Side-chain replacements in an antibody Fv modelled against NapD

The starting design was an antibody Fv that sat against the β-strands of its target, the chaperone NapD from Aeromonadaceae, mainly through CDR-H2 and CDR-L3. All structures were computed, and every statement about binding rests on a prediction rather than a measurement.

Target sequence: MTEHEWHVASLVVYCRPEHMQAAMDAITRLEGVEVPVSSDQGKLVVAIEGPSKRGVVDAIDRIALLDGILSTTLIYHEFAELEAGEEQQ

Starting design: VH: EVQLVQSGAEVKKPGASVKVSCKASGYTSTDYDMHWVRQAPGQGLEWIGGILPKFDMAIYRRKFQGRVTMTADTSTSTVYMELSSLRSEDTAVYYCARYRKRAYQYWGQGTLVTVSS VL: DVQVTQSPSSLSASVGDRVTITCRSSQSVTLSSGISFLSWYLHKPGKAPQLLIYEGSNRASGVPDRFSGSGSGTDFTLTISSLQPEDFATYYCMQSYLFKYTFGQGTKVEIK

The two are predicted to dock like this:
Amino acid sequence: MTEHEWHVASLVVYCRPEHMQAAMDAITRLEGVEVPVSSDQGKLVVAIEGPSKRGVVDAIDRIALLDGILSTTLIYHEFAELEAGEEQQ
Amino acid sequence: EVQLVQSGAEVKKPGASVKVSCKASGYTSTDYDMHWVRQAPGQGLEWIGGILPKFDMAIYRRKFQGRVTMTADTSTSTVYMELSSLRSEDTAVYYCARYRKRAYQYWGQGTLVTVSS
Amino acid sequence: DVQVTQSPSSLSASVGDRVTITCRSSQSVTLSSGISFLSWYLHKPGKAPQLLIYEGSNRASGVPDRFSGSGSGTDFTLTISSLQPEDFATYYCMQSYLFKYTFGQGTKVEIK
């Protein structure tokens, strides 16, 4: 059964600096995707949100295929469960 | 048990720099974002910035851009905040706090930094 | 840049009183799913801040039932249903929507 889920992920996107503006434009056109932080060194922080894990993963994959993208690395995945002992403090 | 232990109080002159450490125990620093928050006398809490140690990336509040550097040593589970060109208004208690699940569950004990001429 | 304003800036109350504190963000901090990037903290002099509420309405582990959070979008409320002696402190809300981090100015709750 599909539950009322909401998934958020963030990643670092490293791209060639000369492609950065075009990459940012393409990334922000994707549904549920924003670029809250960027640097002139071609490093982007990308925030992704959506109703399914698959949709978030698909967005990451589409970003990785854009021209000038050198790598994508997940910062964290907001739907990851907390460790059992961490909330007990 | 997760604990964040900060370095001791500092007294500095205007124009100097200060580097405050925050050592985590109970997990490694690569598992979390670490933020820095300060409170000047008579003032509220003020976010300074945060570091993603795994990626060697930091995000700083605009007013600190150019004066603050946040770094991490993942081998010792320690993060650092360095604030340069100190002014009297930088006198404050500085806290490290682990950012996870959209909140700060764990905080360091605080480090008093006093800037006096 | 997201501005966060608390109201009131201070209040005086007696043990047993119901206390409400509001927090307003200059932009929405709630996902379309209803998840809010808003948290509440208690802070006493000489101690580190303590998390009370995360995601707008969830009590942190070990926080008494008298604390509750509500609201969505731009407007949030912290309620203390029956104030206790240990609740006299300064309270802060904080928004953290997607790499933008802002504390409210604080609300001091004092003994009447």

Binder residues carry the prefix H: or L: for the heavy or light chain, and target residues have none. Numbering is sequential along each chain.

In CDR-H2, H:Phe55 lay against Val12, Thr73 and Ile75, H:Met57 against Val12, Lys43 and Val45, and H:Ile59 against Val37. In CDR-L3, L:Tyr97 hydrogen-bonded to Glu49, L:Leu98 covered Val8 and Ala47, and L:Phe99 rested on Ser10, Pro36, Val45 and Tyr76. L:Leu31 also met Val8, and H:Arg102 formed a salt bridge with Glu78. Each mutant was made from, and compared with, the best design at that point, called the parent sequence.

When L:F99S was introduced into the parent sequence, predicted binding declined. The phenyl ring had spanned a largely nonpolar patch around Pro36 and Val45, which serine was probably too small and polar to cover. The mutant could not be placed reliably on the target.

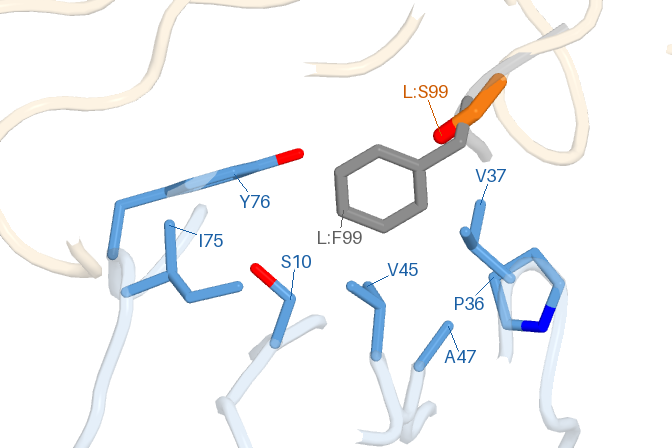
L:F99S is overlaid on the parent's pose near target Ser10, Pro36, Val45 and Tyr76, with the old side chain gray, the new one orange and target residues blue. Each close-up shows one of several predicted models, with close polar atoms joined by dashes; the description keeps to bonds found in a majority of the models.

For H:R100L, computed binding deteriorated relative to the parent. The arginine had no stable target contact and the mutant gave no dependable pose, so contacts did not explain the loss.

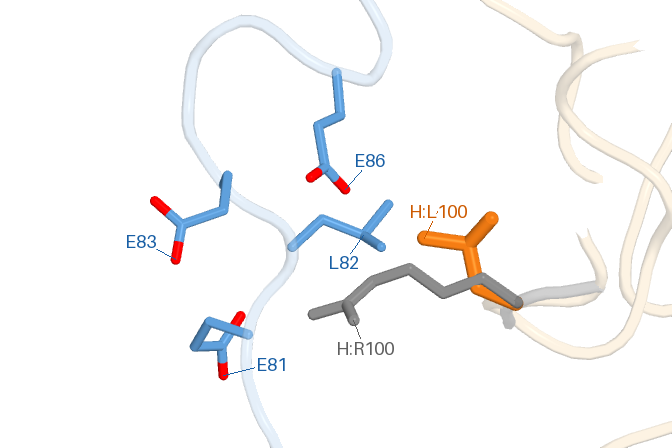
H:R100L is overlaid on the parent's pose near target Glu81, Leu82, Glu83 and Glu86.

The predicted effect of H:S29F was stronger binding, and the replacement was kept. Neither side chain at this CDR-H1 position held a target contact, but the pose shifted. H:Met57 gained Leu44, L:Phe99 exchanged Tyr76 for Ala47, and H:Arg102 lost its salt bridge. The phenylalanine may have acted indirectly, by changing how its loop packed within the antibody.

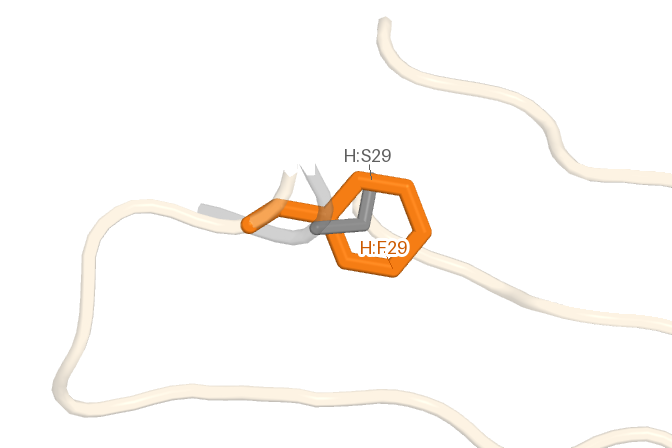
H:S29F is shown with the earlier binder laid onto the mutant's pose and no target residue close enough to draw.

When H:F55T was introduced, modelled binding fell sharply. The phenylalanine had covered Val12, Thr73 and Ile75 and made a backbone hydrogen bond to Lys43, whereas threonine yielded no trustworthy pose. A short, polar side chain was presumably a poor match for this hydrophobic surface.

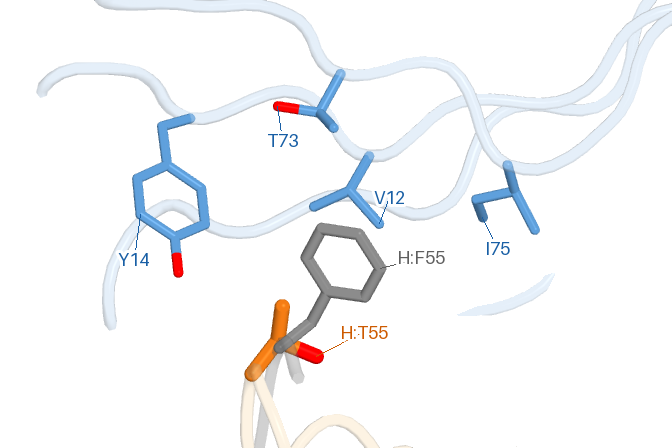
H:F55T is overlaid on the parent's pose beside target Val12, Tyr14, Thr73 and Ile75.

For H:R100V, predicted binding persisted almost unchanged, and the parent was retained. In this parent the arginine lay against Gln88. That contact disappeared, as did one between L:Ser32 and Trp6, suggesting that neither contributed much here.

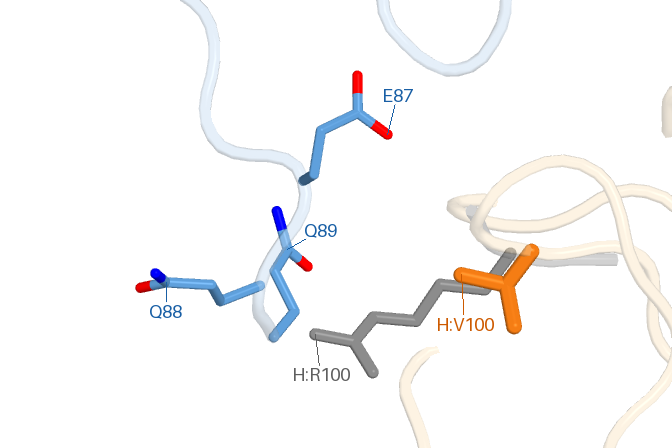
H:R100V is shown near target Glu87, Gln88 and Gln89.

The expected effect of L:Y97D was much weaker binding. The tyrosine had hydrogen-bonded to Trp6 and Glu49 while resting against Val8 and Glu49. Aspartate, for which no reliable pose emerged, removed the ring and probably brought a negative charge unfavorably close to Glu49.

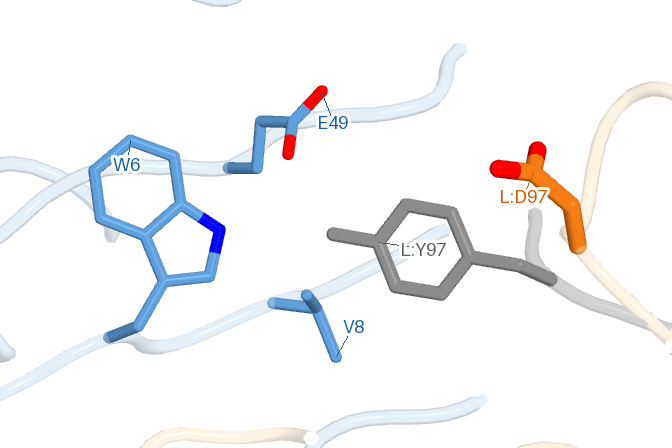
L:Y97D is overlaid on the parent's pose beside target Trp6, Val8 and Glu49.

When H:R102Q was introduced, computed binding improved, and this mutant became the parent. The arginine had been without a steady partner since the earlier shift, whereas glutamine grazed Tyr76 and Glu81. The pose moved again, bringing H:Phe55 onto Tyr14 and taking L:Ser32 off Trp6. The gain may have owed as much to this resettling as to the glutamine's faint contacts.

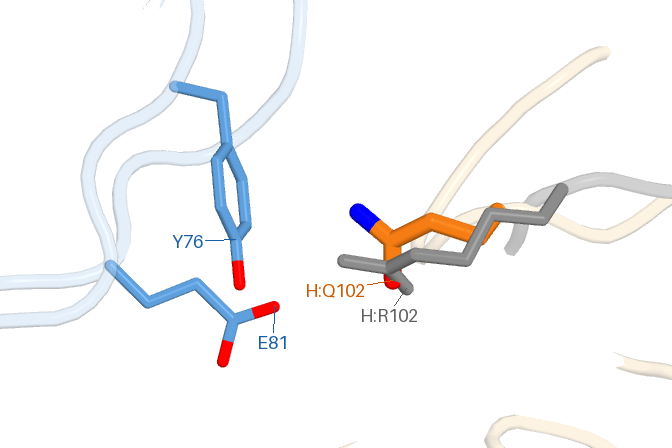
H:R102Q is shown with target Tyr76 and Glu81.

For L:Y97H, predicted binding deteriorated greatly. Histidine kept a hydrogen bond to Glu49 but lost the one to Trp6, along with the packing against Val8 and Glu49. In the altered pose, L:Phe37 reached Val8 and H:Phe55 left Tyr14. A bond to Glu49 was apparently not enough without the reach and surface of the tyrosine.

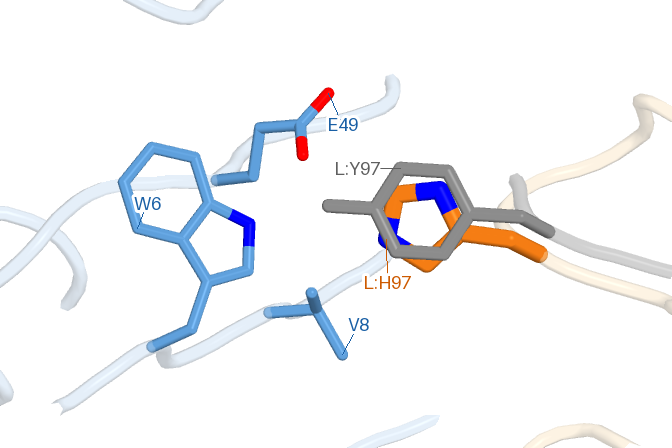
L:Y97H is shown with target Trp6, Val8 and Glu49.

The modelled effect of H:F55Y/H:M57L was weaker binding. H:Tyr55 kept Val12 and the backbone bond but lost Tyr14 and Thr73. H:Leu57 kept Val37 and Lys43 but lost Ser38, Leu44 and Val45, which the longer, more flexible methionine had reached. As the pose shifted, H:Asp33 gained a hydrogen bond to His77, while the light chain lost packing against Tyr76 and Ala47. Thinner packing probably caused the decline, although the replacements could not be judged separately.

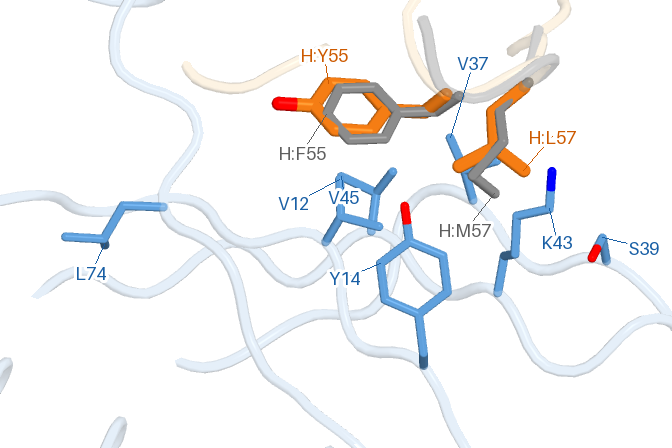
H:F55Y/H:M57L is shown with target Val12, Tyr14, Val37, Lys43 and Val45.

When L:L31D was introduced, predicted binding declined. The leucine had touched Val8, Tyr76 and Glu78. Aspartate still met Val8 and formed a hydrogen bond to Tyr76, but its carboxylate lay near that of Glu78, and the repulsion plausibly outweighed the new bond.

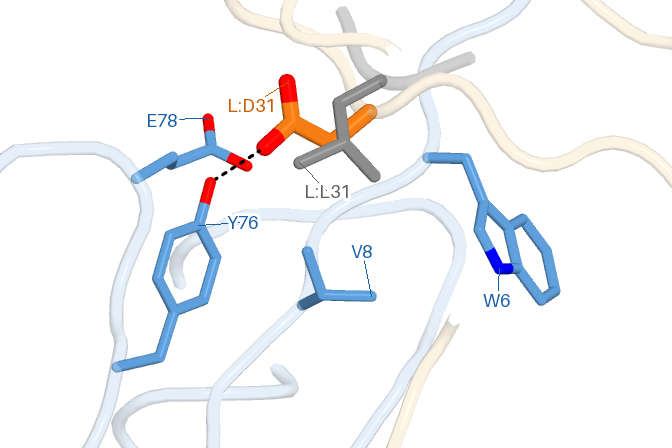
L:L31D is shown with target Trp6, Val8, Tyr76 and Glu78.

For L:S33G, computed binding was poorer than the parent's. A light contact with Glu78 vanished, and a change of pose drew L:Leu31 and L:Phe37 away from Tyr76. Glycine allows more backbone freedom and may have loosened CDR-L1.

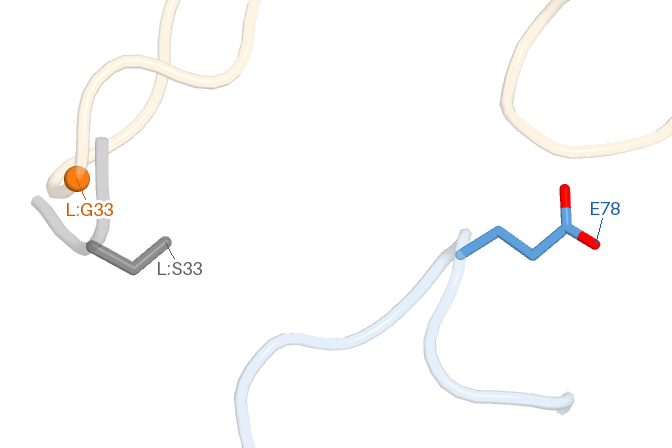
L:S33G is shown with target Glu78.

The predicted effect of L:Y97A was far weaker binding, with no convincing pose. A methyl group could neither hydrogen-bond to Trp6 and Glu49 nor replace the ring against Val8. Because alanine is uncharged, losing the tyrosine appeared costly even without any repulsion.

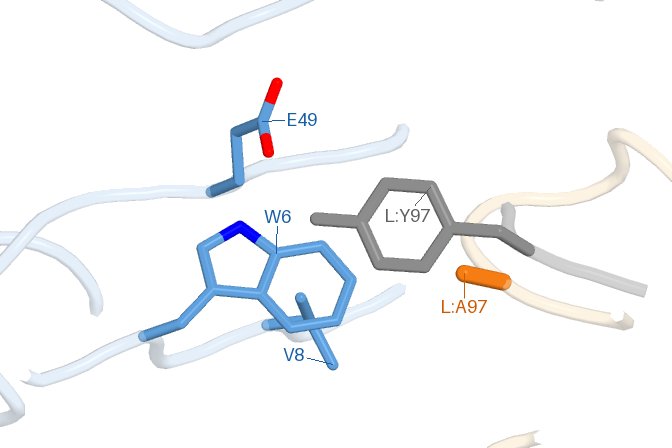
L:Y97A is shown with target Trp6, Val8 and Glu49.

When L:L98Y was introduced, modelled binding dropped steeply. Leucine had fitted against Val8, Ala47 and Glu49, and the mutant could not be positioned with confidence. The space over these strand residues was probably too tight for a long, rigid aromatic side chain.

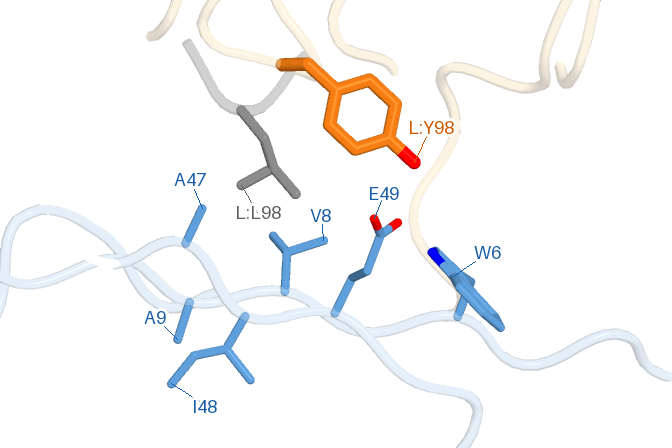
L:L98Y is overlaid on the parent's pose beside target Val8, Ala47 and Glu49.

For H:P53I, predicted binding improved, and the replacement was carried forward. Neither residue made lasting contact with the target. Elsewhere, H:Gln105 gained Gln89 and H:Phe55 lost Tyr14. Removing the proline may have relaxed CDR-H2, but the contacts gave no clear explanation.

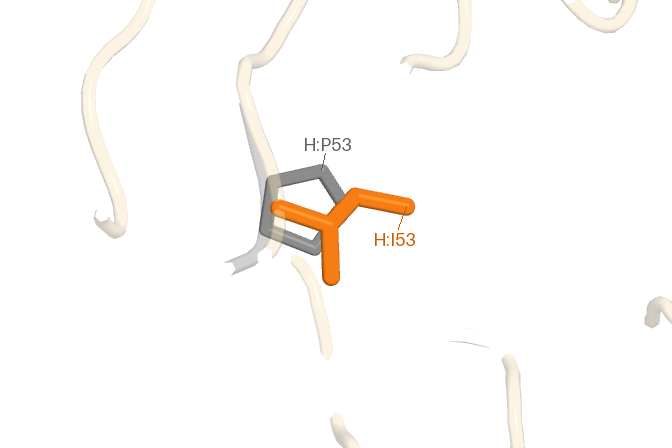
H:P53I is shown with no target residue close enough to draw.

The expected effect of H:F55V was weaker binding. Valine preserved the Val12 contact and the backbone bond to Lys43 but fell short of Thr73 and Ile75. The penalty was milder than that of the similarly shaped threonine in an earlier parent, suggesting that both size and nonpolar character mattered.

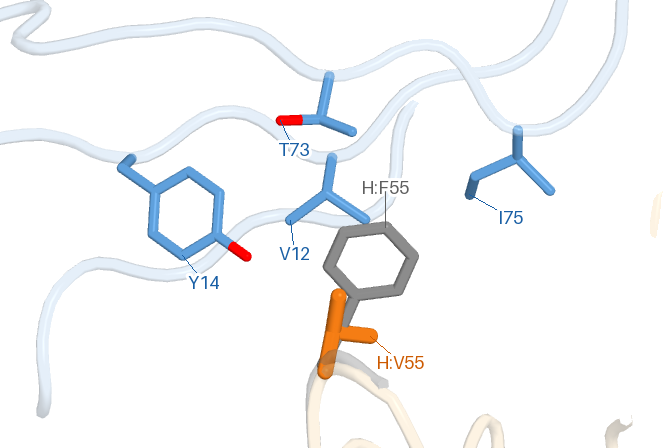
H:F55V is shown with target Val12, Tyr14, Thr73 and Ile75.

When H:L52V was introduced, computed binding declined severely, and no dependable pose remained. The leucine had only brushed Val45 and Ile75, too little to explain so large an effect. It may have supported the shape of CDR-H2 in a way that the shorter, β-branched valine could not.

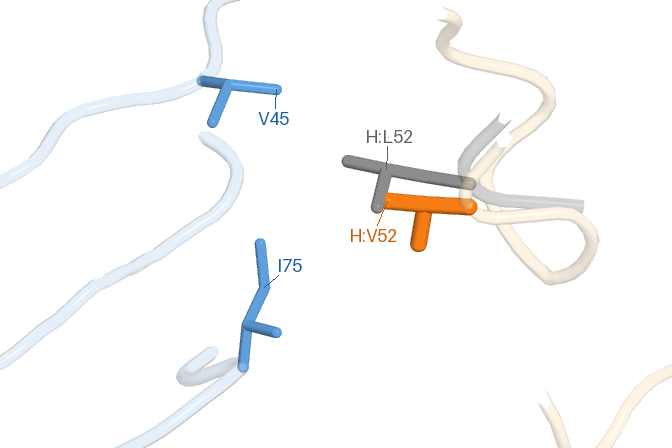
H:L52V is shown with target Val45 and Ile75.

For H:Y32L/L:L98N, predicted binding deteriorated greatly. The heavy-chain replacement removed a marginal contact with Glu87, while L:Asn98 traded packing against Val8, Ala47 and Glu49 for a hydrogen bond to Glu34. That lost packing seemed the likelier cause, but neither replacement was tested alone.

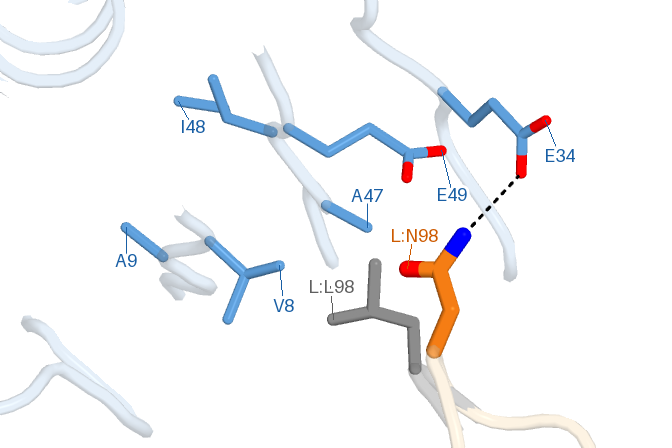
L:L98N is shown with target Val8, Glu34, Ala47 and Glu49.

The modelled effect of H:Q105D/L:V29L was stronger binding, and both replacements were kept. H:Asp105 gave up the contact with Gln89, and L:Leu29, like the valine before it, had no steady target partner. Nearby, L:Ser33 gained a hydrogen bond to Glu78 as L:Leu31 lost contact with that residue. A small adjustment of CDR-L1 may have helped, but the credit could not be assigned to either replacement.

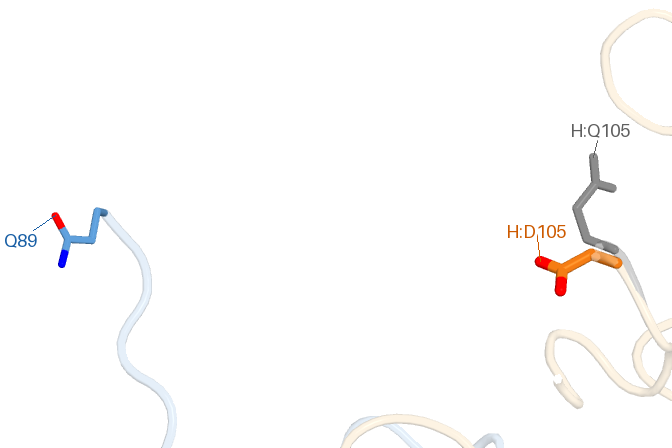
H:Q105D is shown with target Gln89.

The best design of the series thus carried H:S29F/H:P53I/H:R102Q/H:Q105D/L:V29L. It ranked far above the starting design in predicted binding, and its interface was modelled with confidence.

Final design: VH: EVQLVQSGAEVKKPGASVKVSCKASGYTFTDYDMHWVRQAPGQGLEWIGGILIKFDMAIYRRKFQGRVTMTADTSTSTVYMELSSLRSEDTAVYYCARYRKQAYDYWGQGTLVTVSS VL: DVQVTQSPSSLSASVGDRVTITCRSSQSLTLSSGISFLSWYLHKPGKAPQLLIYEGSNRASGVPDRFSGSGSGTDFTLTISSLQPEDFATYYCMQSYLFKYTFGQGTKVEIK

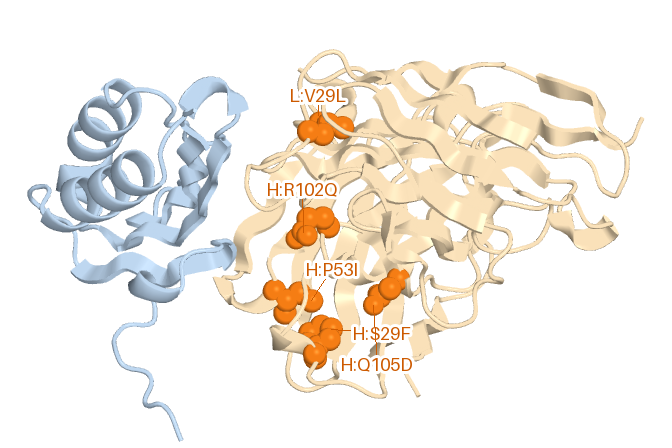
The whole final complex is shown with the target pale blue, the binder pale orange and side chains that differ from the start as orange spheres.

Overall, the predictions favored nonpolar cover over the target's strands. In the heavy chain, this meant the aromatic H:Phe55 on Val12, Thr73 and Ile75, accompanied by the flexible H:Met57 across Val37, Ser38 and Lys43 to Val45, and by H:Ile59 on Val37. In the light chain, it meant the aliphatic L:Leu98 on Val8 and Ala47, the aromatic L:Phe99 over Pro36 and Val45, and the uncharged L:Leu31 on Trp6 and Val8. L:Tyr97 supplied both a ring and hydrogen bonds to Trp6 and Glu49. Around this core, L:Ser32 bonded to the backbone of Trp6, L:Ser33 bonded to Glu78, L:Lys100 formed a salt bridge with Glu34, and H:Gln102 and L:Phe37 lay against Tyr76.

The predictions disfavored shrinking the core side chains or making them more polar, enlarging L:Leu98 to tyrosine, trimming H:Leu52 or L:Ser33, and placing acidic groups beside Glu49 or Glu78. The replacements they favored left the core residues intact and lay at loop positions with little or no direct target contact.